The target was translation initiation factor 5A from Archaea.

Target sequence: MSKPTSVGSLKRGQSIVINGEPYKIVSLEKSKPGKHGSAKARITAIHVFNNTKKSIVSPVNAKIDVPLIEKRTAQVVYMEDDSVQLMDLESYESFFALKPKEKEMLDKLAANVEVEYWNVLGRTKIVRVKGPS

Starting nanobody, numbered sequentially along its chain: QVQLQESGGGLVQAGGSLRLSCAASGTISGIFFMGWYRQAPGKERELVASIYIGSVTVYADSVKGRFTISRDNAKNTVYLQMNSLKPEDTAVYYCAVAEDWSDSGDEDDRYWGQGTQVTVSS

Predicted starting complex, target first:
Amino acid sequence: MSKPTSVGSLKRGQSIVINGEPYKIVSLEKSKPGKHGSAKARITAIHVFNNTKKSIVSPVNAKIDVPLIEKRTAQVVYMEDDSVQLMDLESYESFFALKPKEKEMLDKLAANVEVEYWNVLGRTKIVRVKGPS
Amino acid sequence: QVQLQESGGGLVQAGGSLRLSCAASGTISGIFFMGWYRQAPGKERELVASIYIGSVTVYADSVKGRFTISRDNAKNTVYLQMNSLKPEDTAVYYCAVAEDWSDSGDEDDRYWGQGTQVTVSS
Repeated sequence: MSKPTSVGSLKRGQSIVINGEPYKIVSLEKSKPGKHGSAKARITAIHVFNNTKKSIVSPVNAKIDVPLIEKRTAQVVYMEDDSVQLMDLESYESFFALKPKEKEMLDKLAANVEVEYWNVLGRTKIVRVKGPS
Repeated sequence: QVQLQESGGGLVQAGGSLRLSCAASGTISGIFFMGWYRQAPGKERELVASIYIGSVTVYADSVKGRFTISRDNAKNTVYLQMNSLKPEDTAVYYCAVAEDWSDSGDEDDRYWGQGTQVTVSS
């Protein structure tokens, strides 16, 4: 799910949808308008799932989609090679998610550990490993 | 807790170079962002160079082409190579870190070092 938003209202730390993919804004610079044009924003953002950079230039009055990011917690139920089974701590639903790439999080990942995860555009990202519950 | 220690500041003449280092230690759950801010007397603190996850770098316009940020992931250390220094670069330089994707970009969401003085004489 996503919501159209004015480019001019965006801030660093917010996420946007570009070509159906979620990106987190890490830099946003506005320029003065030209003769009969509107101000433009130069945005640098990082893809939420693959960490690649994207830069865009857009009029501040243009619309861009902002994804709904659901921030939730889960407990690790079972460990596989490339994925983990998680149980959401509010809904008690169970599902599989890819293990995080970061070594520090991988080293802390184990059965019964709590994690923070995001649902973004129907995909799951583990964003923090909290520790044993 | 993450602890940050800057080093490499000092006095240098205009046109000279300095290399700043910032080592992160303590309990580190990951590194989303490492960066350098600076604050001159009577001025607001400004972000001058950043390195994000995926080795994505961002620079303030005032330092592009003169400053280079880099990171040694094995040591959790970030460097700022400052070339072609100008008197306007005189400031206390602060290292900052954010551990994960929850970073809002706000200064309150980041860990900070104590700062290192850089003085560029004409």

Structures and effects on binding were all evaluated by computation, and none was measured.

The first mutant, with glycine in place of the nanobody's Ile53 and phenylalanine in place of its Trp101, ranked far lower than the starting design. Ile53, in CDR2, had rested on the target's Asn51 and Glu102. Trp101, in CDR3, had lain against the target's Lys24, Ile46, Val48, Trp118 and Lys125, its backbone hydrogen-bonded to Lys24. The mutant could not be placed reliably on the target. Both replacements removed nonpolar surface, and their effects could not be separated.

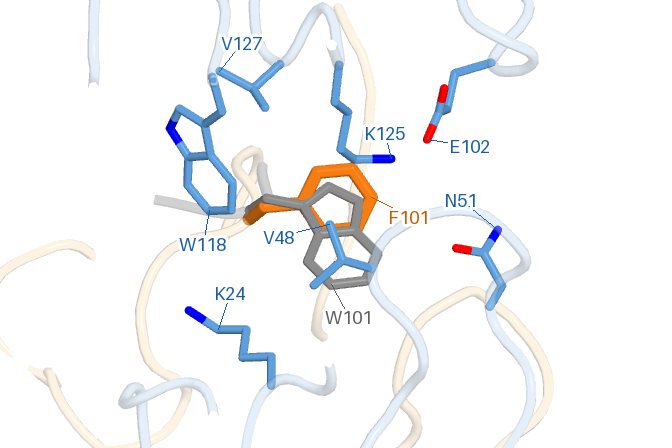
Phenylalanine (orange) in place of Trp101 (gray), overlaid on the earlier pose, with target residues (blue) including Lys24, Val48, Trp118 and Lys125. Throughout, dashed lines are the polar contacts of just the one model drawn; the text goes by what most predictions agree on, which may be fewer bonds.

Phenylalanine in place of both Ser29 and Tyr52 was predicted to boost binding, and this mutant became the running best. In CDR1, Ser29 had only grazed the target's helix at Glu104, Met105 and Lys108, whereas the new ring lay against the target's Arg128, whose flat guanidinium group and long stem suit an aromatic partner. In CDR2, Phe52 gave up the tyrosine's hydrogen bond to the backbone of target Val26 but stayed against Val26 and Ile46. The hydroxyl thus seemed dispensable, although neither replacement could be credited alone.

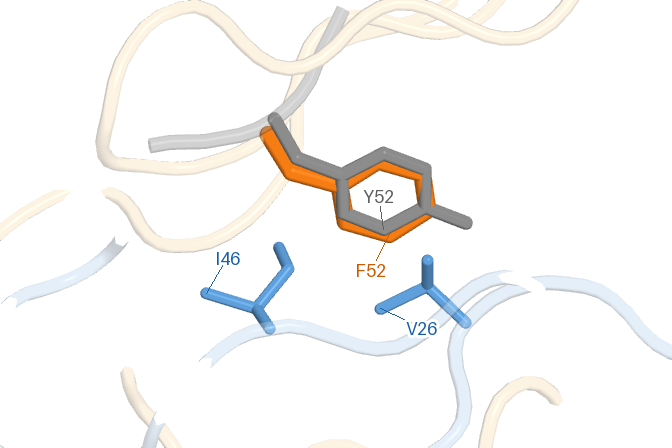
Phenylalanine in place of Tyr52, beside the target's Val26 and Ile46.

With serine in place of Gly30 in CDR1, the design ranked far lower than the running best. Glycine had scarcely reached the target's Glu102, while serine pressed against it and formed a hydrogen bond. The nanobody shifted, however, gaining CDR1 hydrogen bonds to the target's Glu104 and Val129 while its Val58 left target Ser27 and its Trp101 left target Ile46. The new polar contacts apparently did not make up for the disturbed packing.

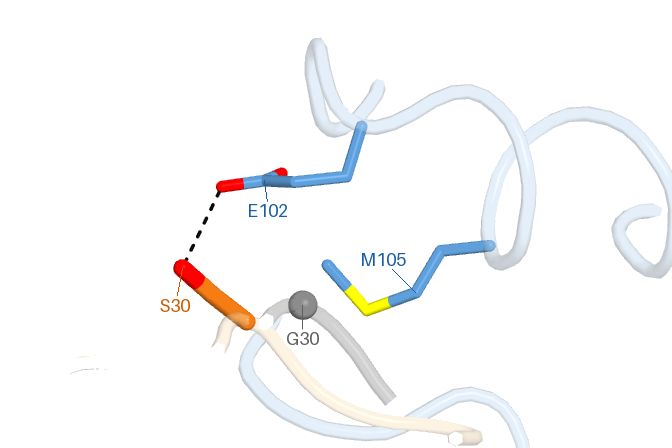
Serine in place of Gly30, with the target's Glu102 and Met105.

A steep fall in predicted binding followed leucine in place of both Gly105 and Arg110 in CDR3. Leu105 leaned on the target's Arg12 and Gly13, where glycine had made only slight contact. Leu110 removed a positive charge from near that same arginine but found no lasting partner. The pose moved, giving the nanobody's Glu99 and Asp100 new salt bridges but breaking the backbone hydrogen bond from Trp101 to target Lys24. Any benefit from easing the repulsion was hidden in the combined result.

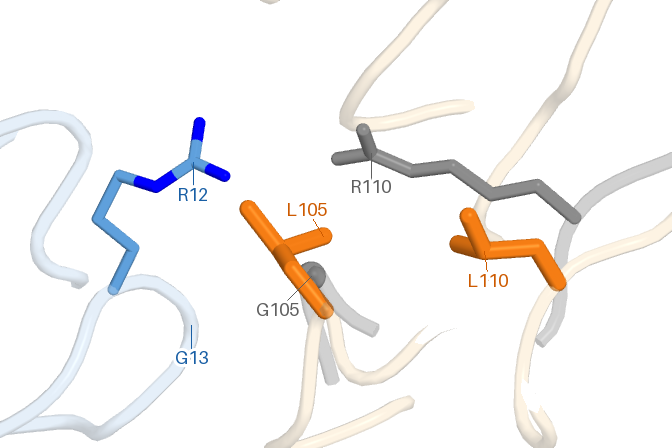
Leucines in place of Gly105 and Arg110, with the target's Arg12 and Gly13.

Tyrosine in place of Phe29, together with valine in place of Ile53, ranked far lower. Tyr29 kept the contact with the target's Arg128 and extended it to Val129 and Lys130. Val53 met the same target residues as the isoleucine had, namely Ile46, Asn51 and Glu102. These contacts did not explain the drop or show which replacement caused it.

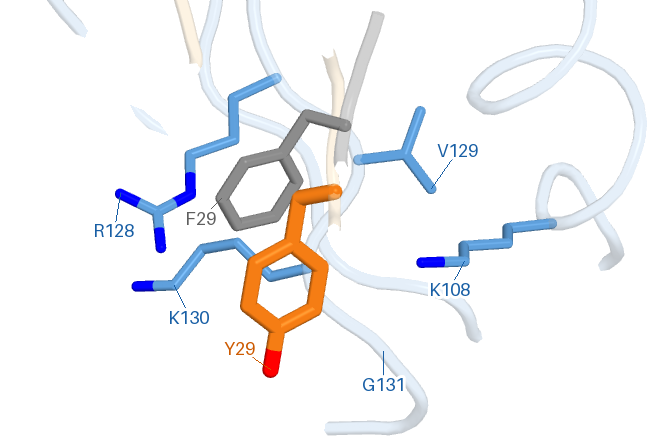
Tyrosine in place of Phe29, near the target's Arg128, Val129 and Lys130.

Combining serine in place of Trp101 with leucine in place of Gly105 was predicted to diminish binding severely. No dependable pose emerged. Serine could hardly cover the broad target patch that the indole had occupied, from Lys24 and Ile46 to Trp118 and Val127, but the leucine may also have contributed.

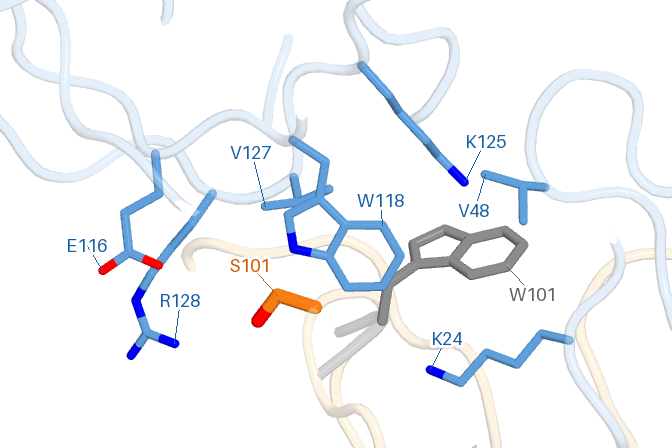
Serine in place of Trp101, with target residues including Lys24, Val48, Trp118 and Val127.

The mutant carrying leucine in place of both Asp100 and Gly105 ranked far below the running best. Asp100, in CDR3, had formed a salt bridge with the target's Arg128, which an uncharged leucine could not retain, and Leu100 settled against target Glu102 instead. Leu105 again met the target's Arg12 and Gly13. Between the two replacements, Trp101 lost its hydrogen bond to target Lys24 and its contact with Ile46, suggesting that the loop was seated less well.

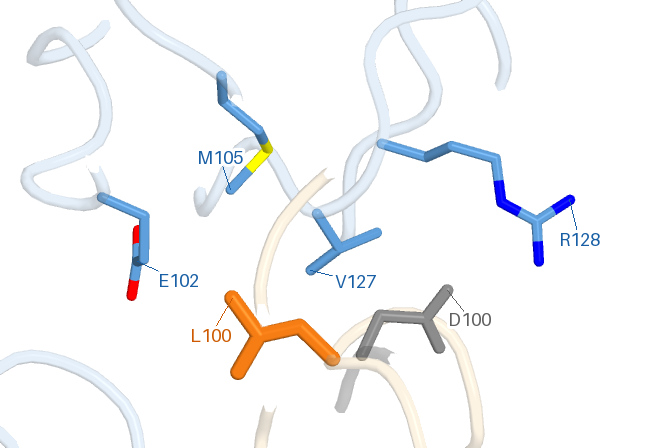
Leucine in place of Asp100, with the target's Glu102, Met105, Val127 and Arg128.

On its own, leucine in place of Gly105 greatly diminished predicted binding. The side chain reached the target's Arg12, Gly13, Lys24 and Val26, and the nanobody's Trp101 gained a hydrogen bond to target Glu102, so lost contacts offered no explanation. The loop may have needed glycine's small size or backbone freedom. This replacement could have sufficed to account for the earlier double mutants that contained it, leaving the effects of their other replacements uncertain.

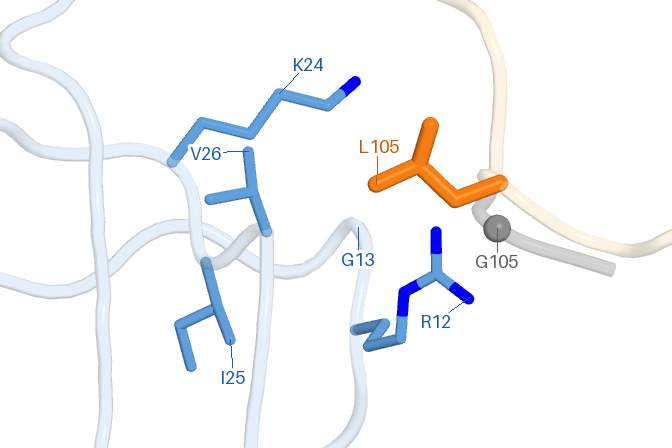
Leucine in place of Gly105, among the target's Arg12, Gly13, Lys24 and Val26.

Glutamate in place of Val58, paired with leucine in place of Asp100, ranked much lower. Val58, in CDR2, had sat against the target's Ser27, but in a shifted pose the glutamate formed a salt bridge with target Arg12. Leu100 traded the salt bridge to target Arg128 for a backbone hydrogen bond to Lys24. Meanwhile Phe52 and Ile53 came away from the target's Ile46 and Asn51, respectively, so the new ion pair came with a loss of CDR2 packing.

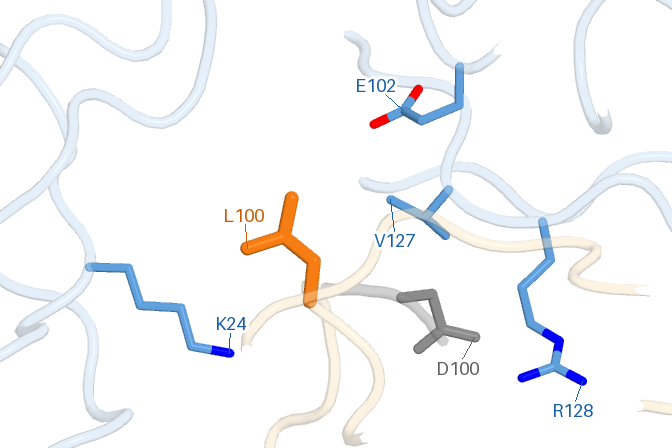
Leucine in place of Asp100, shown with the target's Lys24, Glu102, Val127 and Arg128.

Predicted binding also dropped sharply when glutamate in place of Val58 was the only replacement. It kept the contact with the target's Ser27 and added a hydrogen bond to Thr44, but brought its negative charge close to the target's Glu29. The nanobody's framework residue Asp61 already lay near that glutamate, and crowding another acid into the area probably cost more than the hydrogen bond returned.

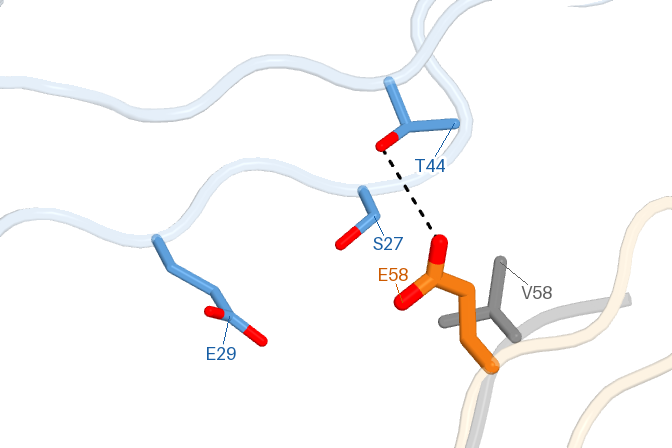
Glutamate in place of Val58, beside the target's Ser27, Glu29 and Thr44.

Serine in place of Trp101, taken alone, ranked far lower. The tryptophan's wide contact dwindled to a brush with the target's Lys71 and Trp118. The nanobody moved, its Asp100 pairing with target Lys24 and Lys125 while Phe52 and Ile53 lost packing. The indole, well suited to lying among nonpolar side chains and lysine stems, therefore appeared to hold the whole nanobody in position.

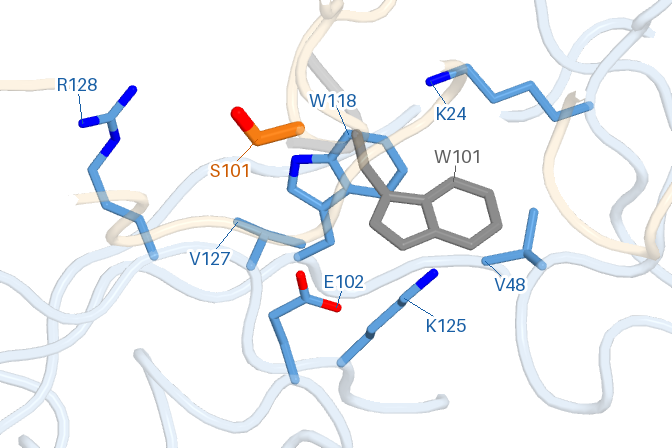
Serine in place of Trp101, with the target's Lys24, Val48, Trp118 and Lys125 among the residues drawn.

Proline in place of Phe52 was predicted to diminish binding drastically. The aromatic ring had covered the target's Val26 and Ile46, and the mutant yielded no credible pose. Proline lacks both that reach and a backbone amide hydrogen, so it may have uncovered the nonpolar patch and distorted CDR2 as well.

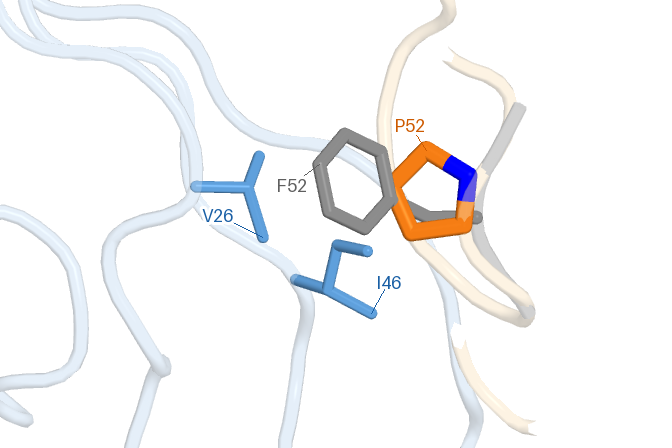
Proline in place of Phe52, overlaid on the earlier pose with the target's Val26 and Ile46.

Tyrosine in place of Ser102 and glutamine in place of Gly105 together ranked far lower. Both original CDR3 residues had touched the target only lightly, the serine at Lys24 and Trp118 and the glycine at Arg12. With the larger side chains, the nanobody's position became uncertain. The result fitted a need for small residues in this loop, without singling out either site.

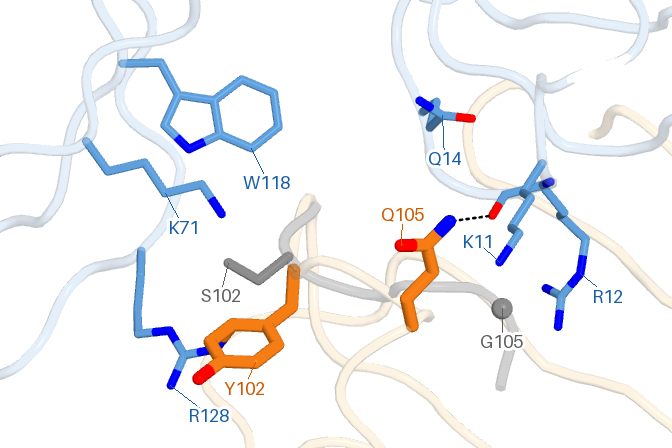
Tyrosine in place of Ser102 and glutamine in place of Gly105, with target residues including Arg12, Lys71 and Trp118.

Histidine in place of Ile28 in CDR1 ranked higher and was carried forward, joining Phe29 and Phe52 in the running best. Isoleucine had only skimmed Glu104 and Lys108 on the target's helix. His28 formed a backbone hydrogen bond with that lysine, and the neighboring Thr27 gained a hydrogen bond to the glutamate, although Ile53 lost touch with target Glu102. A more polar residue plausibly suited this charged surface and let the loop settle against it.

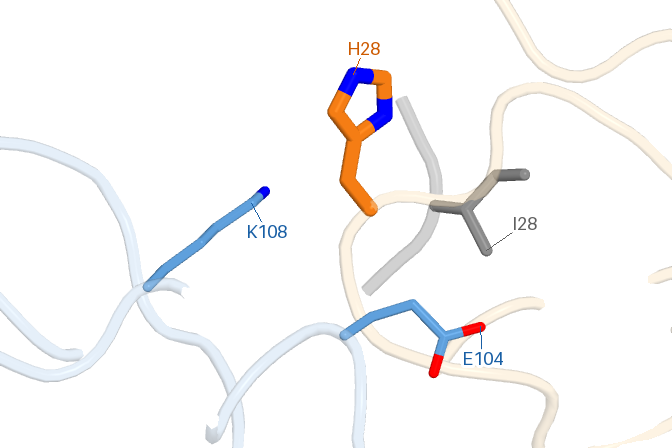
Histidine in place of Ile28, next to the target's Glu104 and Lys108.

In this new background, serine in place of Gly30 markedly diminished predicted binding. As before, it turned a faint contact with the target's Glu102 into a hydrogen bond, and the pose shifted. His28 lost its hydrogen bond to target Lys108, while Ile53 and Val58 left the target's Ile46 and Ser27. The repeated displacement suggested that CDR1 relied on glycine here to fit without pulling CDR2 away.

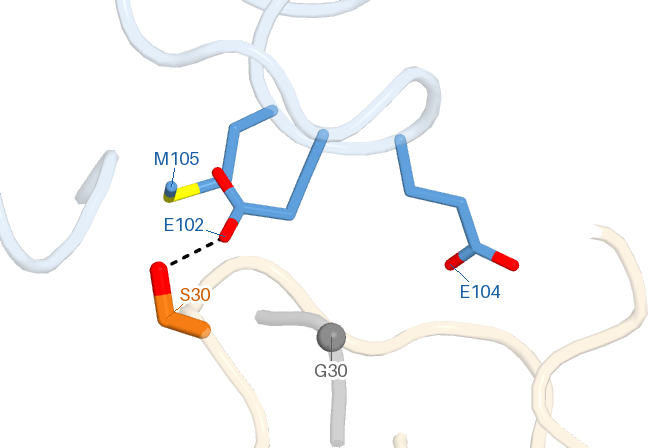
Serine in place of Gly30, with the target's Glu102, Glu104 and Met105.

Serine in place of both Gly30 and Trp101 ranked far beneath the running best. Ser30 again bonded to the target's Glu102, and Ser101 kept the backbone hydrogen bond to target Lys24 but none of the tryptophan's packing. The nanobody moved, and Val58 left target Ser27. Each replacement had already been unfavorable alone, and preserving the backbone bond did not rescue the pair.

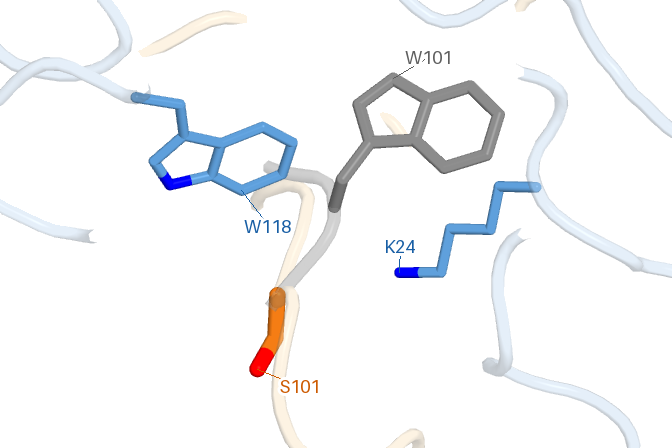
Serine in place of Trp101, with the earlier nanobody overlaid on the new pose beside the target's Lys24 and Trp118.

A large loss of binding was predicted for glutamate in place of Val58 combined with serine in place of Trp101. Ser101 made only a glancing contact with the target's Trp118, and in the altered pose Glu58 left target Ser27 to pair with Arg12. Phe52 and Ile53 parted from the target's Ile46 and Asn51. Once more, a new salt bridge seemed a poor exchange for nonpolar packing.

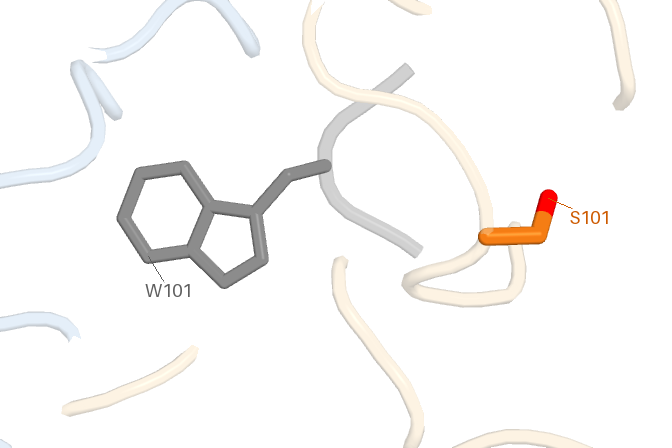
Serine in place of Trp101, with the earlier nanobody overlaid on the new pose and no target residue near enough to draw.

Valine in place of Ser102 ranked far lower. Serine had lightly touched the target's Lys24 and Trp118, and valine made similarly faint contact with Arg12, Gly13 and Lys24. Yet the pose shifted, breaking the hydrogen bond from His28 to target Lys108 and the contact of Val58 with target Ser27. The local contacts explained little, but a larger residue beside Trp101 may have altered the loop's shape, as the tyrosine might have done earlier.

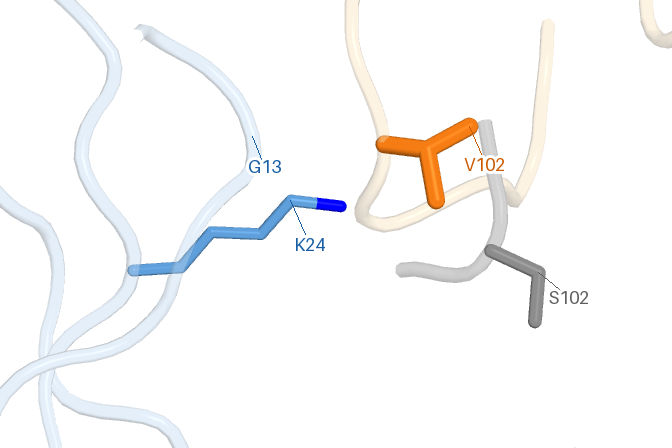
Valine in place of Ser102, with the earlier nanobody overlaid on the new pose near the target's Gly13 and Lys24.

The best design overall carried histidine in place of Ile28, phenylalanine in place of Ser29 and phenylalanine in place of Tyr52. It ranked higher than the start, and its interface was predicted with confidence.

Final sequence: QVQLQESGGGLVQAGGSLRLSCAASGTHFGIFFMGWYRQAPGKERELVASIFIGSVTVYADSVKGRFTISRDNAKNTVYLQMNSLKPEDTAVYYCAVAEDWSDSGDEDDRYWGQGTQVTVSS

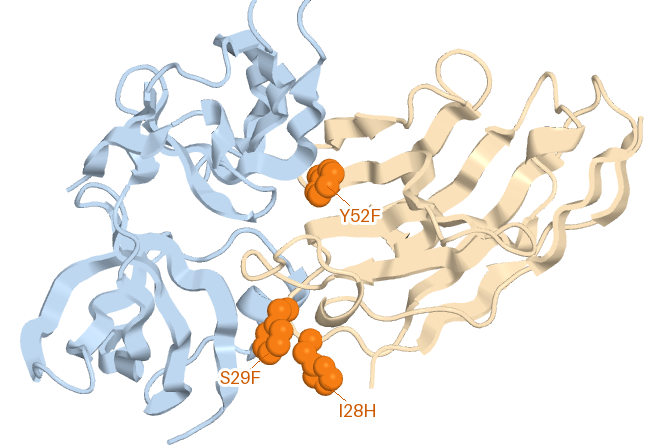
The final complex, with the target in pale blue, the nanobody in pale orange and the replaced side chains as orange spheres.

Against this target, the predictions favored large nonpolar side chains over the exposed strands. The nanobody's Trp101 covered the target's Lys24, Ile46, Val48, Trp118 and Lys125, while its Phe52 covered Val26 and Ile46, supported by aliphatic residues at nanobody positions 53, 56 and 58. In CDR1, the predictions favored histidine at 28, which with Thr27 engaged the target's helix at Lys108 and Glu104. The best design also set an aromatic ring at 29 and an acid at 100 against the target's Arg128, although neither was tested in isolation. Glycine at nanobody positions 30 and 105 and serine at 102 were preferred to every larger residue tried, even though they touched the target only modestly.

The predictions argued against shrinking Trp101, putting proline at 52, or bringing an acid at 58 toward the target's Glu29. Added hydrogen bonds and salt bridges were no help when they came with a displaced CDR2 or CDR3, and the favored designs improved the edge of the interface while leaving its aromatic core in position.